# Shaping a minibinder for Nephrocystin-3-like

The target is Nephrocystin-3-like.

Target sequence: MAAEYFDALKQYEKTCAGGDGLICLADLYETLGRFLKDLGLLSQAVVPLQRSLEIRETALDPDHPRVAQSLRQLASVYVQWKKFGNAEQLYTQALEISENAYGAGHPHTARELDALAALCQKQNKYEQAEHFRKKSSKIRQKTTRRKSNL

Starting binder: MSEERKREIKERLVRKLRERKRRMRREAKRRGWTKEEYTKGQIRLLKDAFEELGDLKRRMAPEISPETAVEYMGALIKVLLS

Backbone model:
């Protein structure tokens, strides 16, 4: 099926020596997954996005921001596919990575909370959505107050 | 969209990538690129080709079906890996 070219890329992957080549291939898999998602081929998009995530998890620190990026990309496919449980699990993992990498009070962490709020909104879970929005808003208030007078 | 038109678009995309690959190969020899540098260059060329295909699909929707776009994508991957 759609896996024929993916099998060819997997064979090419074996020829990528060193970490830089493999990490670069993870970026290609992510681009391929976005292309398939934009075509509406959601089940097919999962395959390269999952492989991109696996490469980054292995080759990078598990709390690396690019791992969170892969989780978000994969979650966005599941949102479009209306598989909200899968999307929630992935966004929750991305939030944890952002908290570990940047801290709970960082703007990047607020972005992950906004994604979870949007997901809850799509499910008409308005109280949960408001909970995430309040947490995100609190972070943005603290960030604004921290502007230094230099 | 006719099968002739689909084939013409596919051939144009493939020809463009082949030319860029040849140009990159000449540059790699001239600069003495390592195998790793060459691999990263190949991957970048394919990424760029996918982005251009995406732009084309957006301009020509609905004339280019998702199935046709995947066929073009497969052809571009074959050019890179051959």
């Amino acid at each position: 099926m759609a896996a024929e070219y993916f099998d060819a890329l997997k064979q090419y992957e074996k020829t990528c020596a060193g970490g830089d080549g493999l990490i670069c291939l993870a970026d290609l898999y992510e681009t391929l997954g976005r292309f398939l998602k934009d075509l509406g081929l959601l089940s097919q998009a999962v395959v390269p996005l999952q492989r991109s995530l696996e490469i980054r998890e292995t080759a990078l620190d598990p709390d690396h921001p690019r791992v969170a990026q892969s989780l978000r990309q994969l979650a966005s496919v599941y949102v479009q596919w209306k598989k909200f449980g899968n999307a929630e699990q992935l966004y929750t993992q991305a939030l944890e990575i952002s908290e570990n990498a940047y801290g709970a009070g960082h703007p990047h962490t607020a972005r992950e909370l906004d994604a979870l709020a949007a997901l809850c909104q799509k499910q008409n879970k308005y109280e949960q959505a408001e909970h995430f929005r309040k947490k995100s808003s609190k972070i943005r208030q603290k960030t604004t107050r921290r502007k230094s007078n230099l | 969209m006719s099968e002739e038109r689909k084939r013409e678009i596919k051939e144009r995309l493939v020809r463009k990538l082949r030319e860029r690959k040849r140009r990159m190969r000449r540059e790699a020899k001239r600069r003495g690129w390592t195998k790793e540098e060459y691999t990263k260059g190949q991957i970048r060329l394919l990424k760029d080709a996918f982005e251009e295909l995406g732009d084309l699909k957006r301009r020509m929707a609905p004339e280019i079906s998702p199935e046709t776009a995947v066929e073009y994508m497969g052809a571009l991957i074959k050019v890179l890996l051959s």

All structures and binding effects described here are predicted by computation, not measured in a laboratory.

## The near end of helix 3

Round 1 puts leucine in place of the binder's Pro66, and predicted binding is weaker. Both residues lie against target Leu41, so that contact does not explain the loss. Proline's rigid ring may help set the local backbone shape. The starting design remains the baseline, the best so far, on which each round builds.

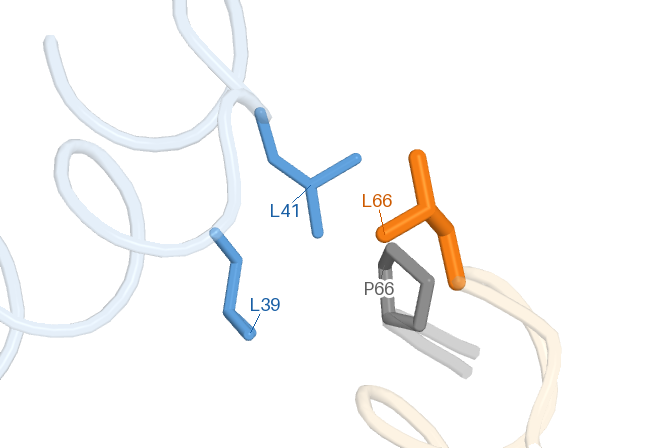
Leucine in place of Pro66 near target Leu39 and Leu41, with the old side chain gray, the new one orange and target residues blue. These views use one predicted model apiece and draw its polar contacts as dashes; the text follows the consensus of the predictions, so the two can differ.

Round 2 combines aspartate in place of Pro66 with serine in place of Ala69. The calculation strongly disfavors the pair. The original residues touch target Leu41 and Leu39, respectively, whereas the mutant cannot be placed reliably. Polar groups probably suit these leucines poorly, though the mutations' effects cannot be separated.

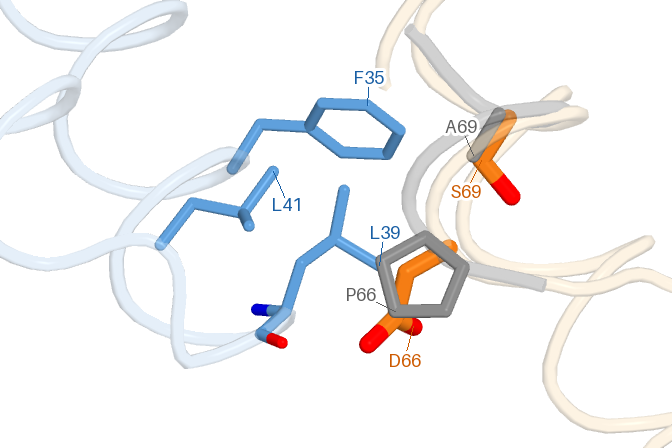
Aspartate in place of Pro66 and serine in place of Ala69, with target Phe35, Leu39 and Leu41.

With tryptophan in place of Pro66 in round 3, predicted binding is much weaker. The contact with target Leu41 gives way to an uncertain binding arrangement. Taken with the leucine result, this suggests that hydrophobicity alone cannot replace proline's compact shape.

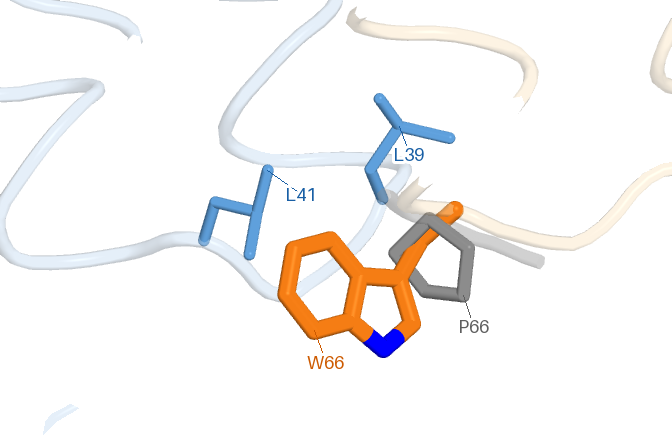
Tryptophan in place of Pro66, beside target Leu39 and Leu41.

## Along helix 2

Round 4 tries arginine in place of Lys47. Predicted binding is about the same, and the baseline stays. Lysine rests against target Leu28 and Thr31, while arginine shifts to Asp27. The binder's Glu51 also gains a salt bridge to target Arg34, with no net benefit.

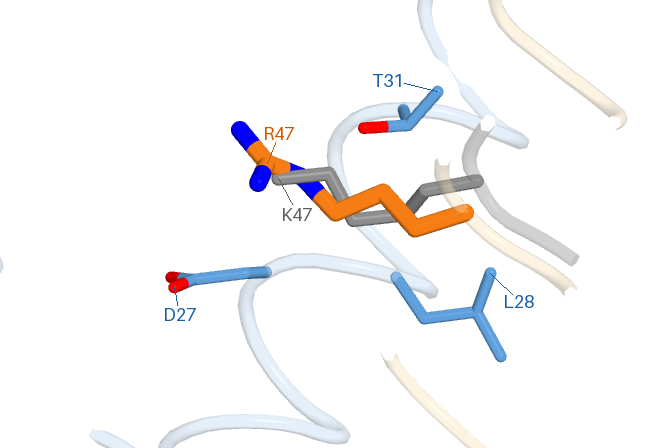
Arginine in place of Lys47, with target Asp27, Leu28 and Thr31.

Round 5 pairs arginine in place of Lys47 with valine in place of Leu53, a combination the calculation disfavors. Arginine now forms a salt bridge with target Asp27, and valine retains leucine's contact with target Phe35. Since arginine alone is neutral, valine is the likely cause, perhaps because it is shorter and less suited to a helix.

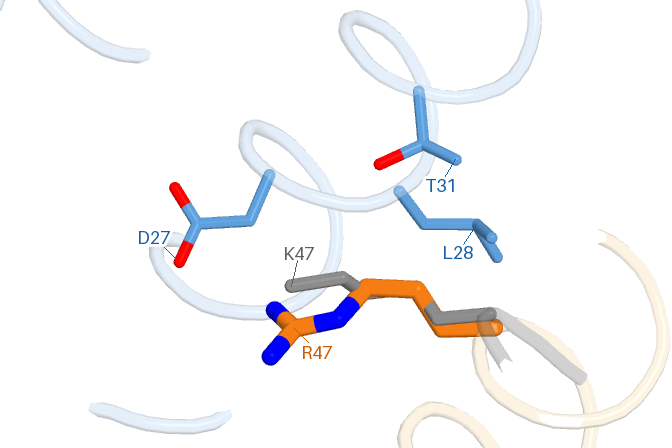
Arginine in place of Lys47 in round 5, near target Asp27, Leu28 and Thr31.

In round 6, valine in place of Thr39 and aspartate in place of Lys47 make predicted binding much weaker. Valine only grazes target Tyr12, where threonine sat. Aspartate hydrogen-bonds to target Thr31, but both it and the binder's Phe50 lack the baseline's contacts with target Leu28. Lost packing and a negative charge near target Asp27 could each contribute.

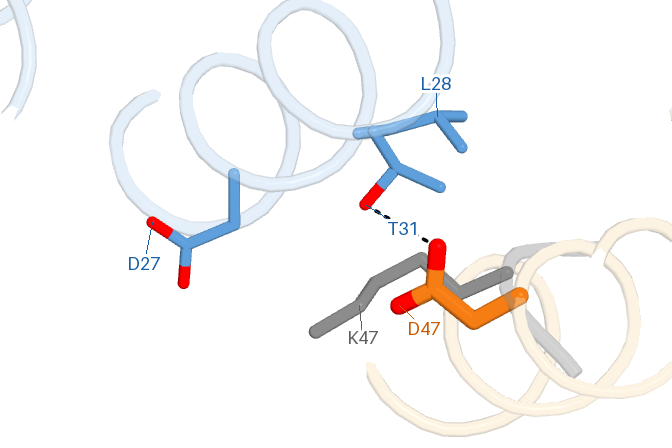
Aspartate in place of Lys47, with target Asp27, Leu28 and Thr31.

Round 7 puts glutamate in place of Lys35, and predicted binding is stronger. Neither residue holds a steady contact with the target, so direct contacts offer no explanation. Elsewhere, the binder's Val70 and Leu80 reach target Met1 and Tyr12, while its Thr39 and Phe50 leave target Tyr12 and Thr31. The effect may be indirect. This design becomes the baseline.

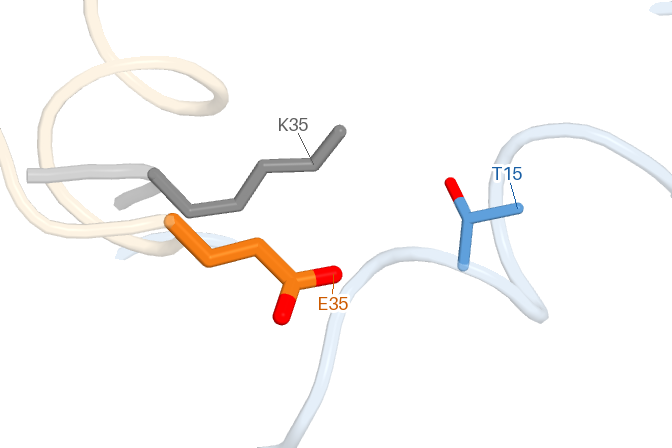
Glutamate in place of Lys35, shown with target Thr15.

## The edges of the interface

Round 8 introduces tyrosine in place of Val70, which is disfavored by the calculation. Valine touches target Met1 and Ala2. Tyrosine instead reaches target Tyr5, Leu36, Leu41 and Gln44, hydrogen-bonding to the glutamine. The wider reach does not explain the result, though accommodating the ring may carry a cost: the binder's Leu80 loses target Tyr12.

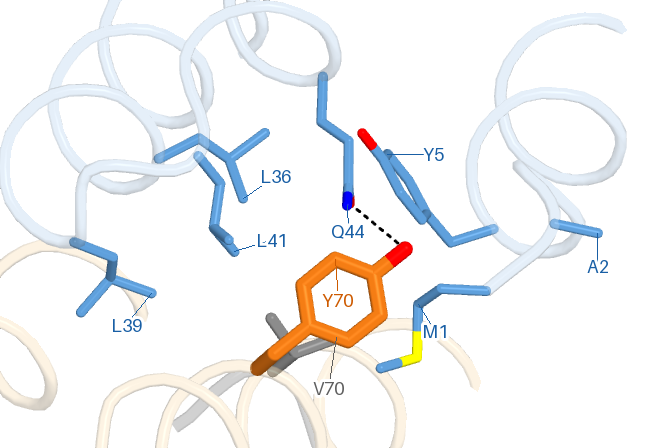
Tyrosine in place of Val70, among target Met1, Ala2, Tyr5, Leu36, Leu41 and Gln44.

With aspartate in place of Lys40 in round 9, predicted binding is far weaker. Lysine lies along target Asp20 and Cys24 and forms a salt bridge with Asp20, while the mutant yields no dependable complex. Turning that attraction into repulsion is a plausible cause.

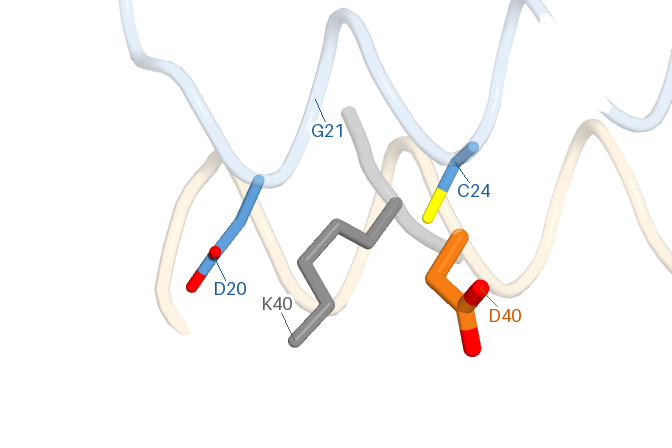
Aspartate in place of Lys40, near target Asp20, Gly21 and Cys24.

Round 10 tests leucine in place of Ala69, and the calculation disfavors it. Either residue meets target Leu39, but other contacts rearrange, with the binder's Lys47 leaving target Asp27 and Thr31. The extra bulk may nudge the helices out of position.

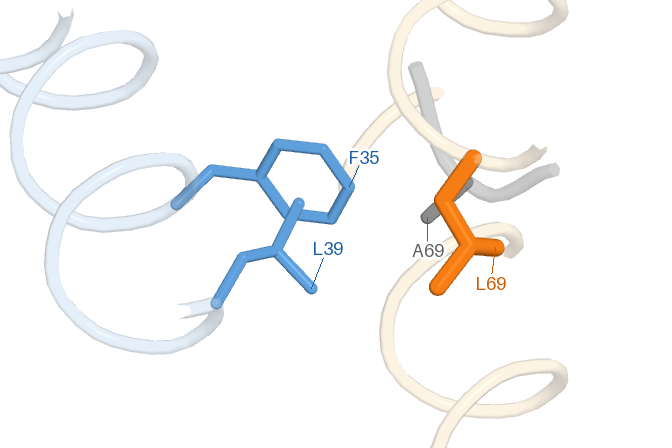
Leucine in place of Ala69, beside target Phe35 and Leu39.

Arginine in place of Glu36, in round 11, gives weaker predicted binding. Glutamate hydrogen-bonds to the backbone of target Asp20, despite their like charges. Arginine only brushes target Gly18 and forms no salt bridge. A charge swap that looks attractive may fail when the side chain does not fit the local geometry.

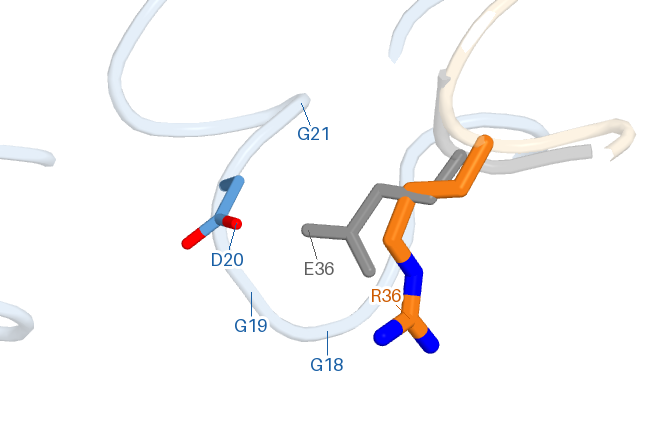
Arginine in place of Glu36, with target Gly18, Gly19, Asp20 and Gly21.

## The hydrophobic face and its borders

Round 12 brings methionine in place of Lys40 and isoleucine in place of Phe50. The calculation favors the pair. Methionine stays against target Asp20 and Cys24 without the salt bridge. Where phenylalanine met target Leu28 and Leu32, isoleucine meets Thr31, Leu32 and Phe35. The binder's Met73 and Ile77 also gain target Leu36 and Leu32, respectively. Better nonpolar packing may be responsible, but neither mutation can be credited alone. Both join Glu35 in the baseline.

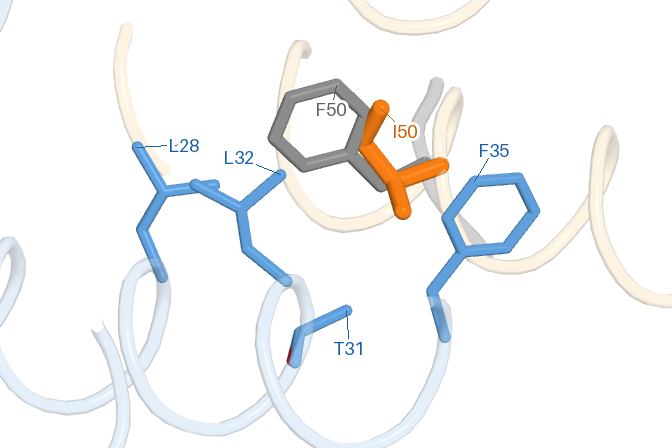
Isoleucine in place of Phe50, among target Leu28, Thr31, Leu32 and Phe35.

In round 13, glycine in place of Ala69 leaves predicted binding essentially unchanged. Contact with target Leu39 becomes faint, while the binder's Glu35 and Thr39 pick up target Thr15. This position seems to tolerate shrinking better than growing. The baseline keeps alanine.

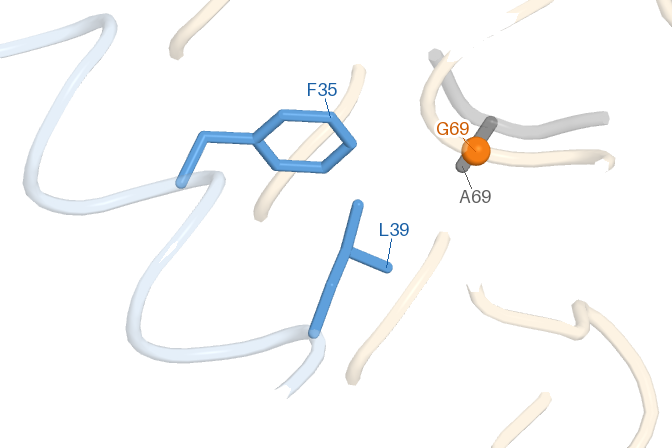
Glycine in place of Ala69, near target Phe35 and Leu39.

Round 14 combines proline in place of Lys47 with leucine in place of Ile50, and predicted binding is weaker. Proline keeps target Thr31 but loses Asp27, and leucine keeps target Leu32 and Phe35 but loses Thr31. Proline within a helix disrupts backbone hydrogen bonding, which makes it a suspect, though leucine's different shape could also matter.

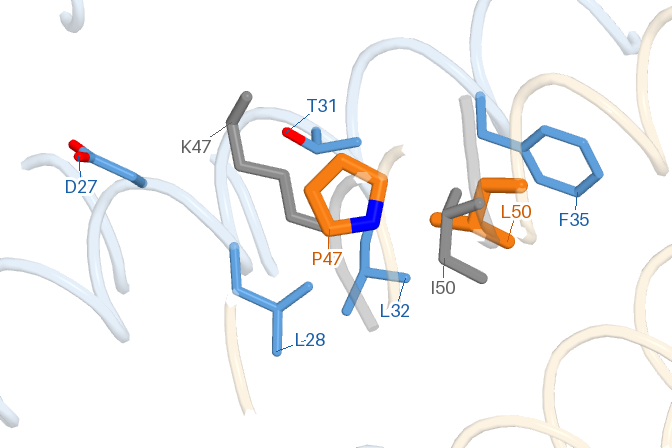
Proline in place of Lys47 and leucine in place of Ile50, with target Asp27, Leu28, Thr31, Leu32 and Phe35.

## The polar side chains of helix 2

Round 15 puts aspartate in place of Glu36, with little change in predicted binding. Glutamate's hydrogen bonds to the backbone of target Asp20 and Gly21 give way to glancing contacts with Gly19 and Asp20. Those bonds appear dispensable, so their loss alone is unlikely to explain the arginine result. The baseline stands.

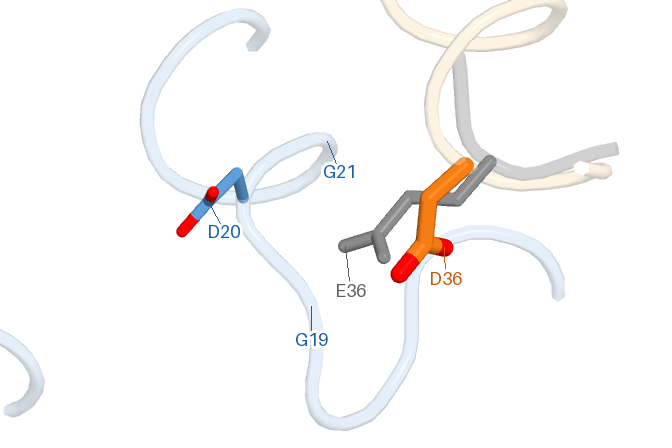
Aspartate in place of Glu36, beside target Gly19, Asp20 and Gly21.

Asparagine in place of Lys47, in round 16, is neither favored nor disfavored by the calculation. It trades target Asp27 for Leu28 and adds a hydrogen bond to target Thr31. A positive charge seems unnecessary here, but the mutation is not carried forward.

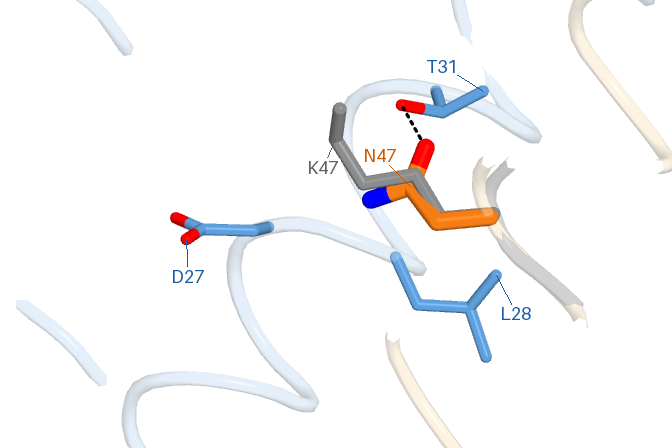
Asparagine in place of Lys47, with target Asp27, Leu28 and Thr31.

Round 17 tries glutamine in place of Glu51 and proline in place of Lys57. Predicted binding holds about level. Glutamine settles against target Thr31, which glutamate only skimmed, while proline gives up lysine's contact with target Leu39. The salt bridge from the binder's Arg58 to target Asp38 also disappears. Gains and losses may cancel, and the baseline is unchanged.

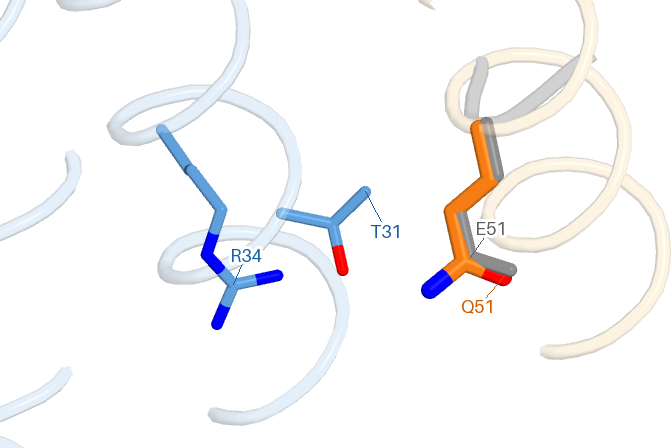
Glutamine in place of Glu51, near target Thr31 and Arg34.

## The whole interface

The best design comes from round 12, with glutamate in place of Lys35, methionine in place of Lys40 and isoleucine in place of Phe50. Its predicted binding is much stronger than the starting design's, and its interface is modelled with confidence.

Final binder: MSEERKREIKERLVRKLRERKRRMRREAKRRGWTEEEYTMGQIRLLKDAIEELGDLKRRMAPEISPETAVEYMGALIKVLLS

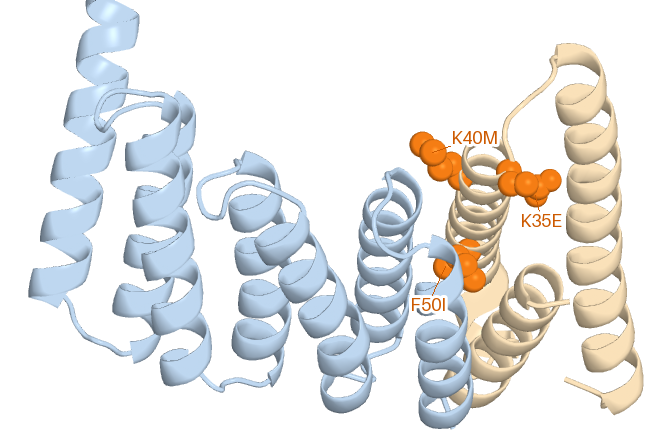
The final complex, with the target pale blue, the binder pale orange and the side chains that differ from the start as orange spheres.

The predictions favor a largely hydrophobic face built from two binder helices. On helix 2, Ile43, Leu46, Ile50 and Leu53 cover a target strip that includes Tyr12, Leu25, Leu28, Leu32 and Phe35. On helix 3, Met73, Ile77, Leu80 and Leu81 extend across target Phe35, Leu36, Leu32, Tyr5, Leu9 and Tyr12. Most of these binder positions are never varied, so their importance is inferred from contacts.

Around that face, the calculation prefers a binder with proline at 66, a small residue at 69 and valine over tyrosine at 70. It favors glutamate over lysine at 35, and methionine at 40 together with isoleucine at 50. Either acidic residue serves at 36, and lysine, arginine or asparagine at 47.

The predictions argue against aspartate at 40, arginine at 36 and added bulk at 66, 69 or 70. Valine at 53 and aspartate or proline at 47 also look best avoided, although that evidence comes only from paired mutations.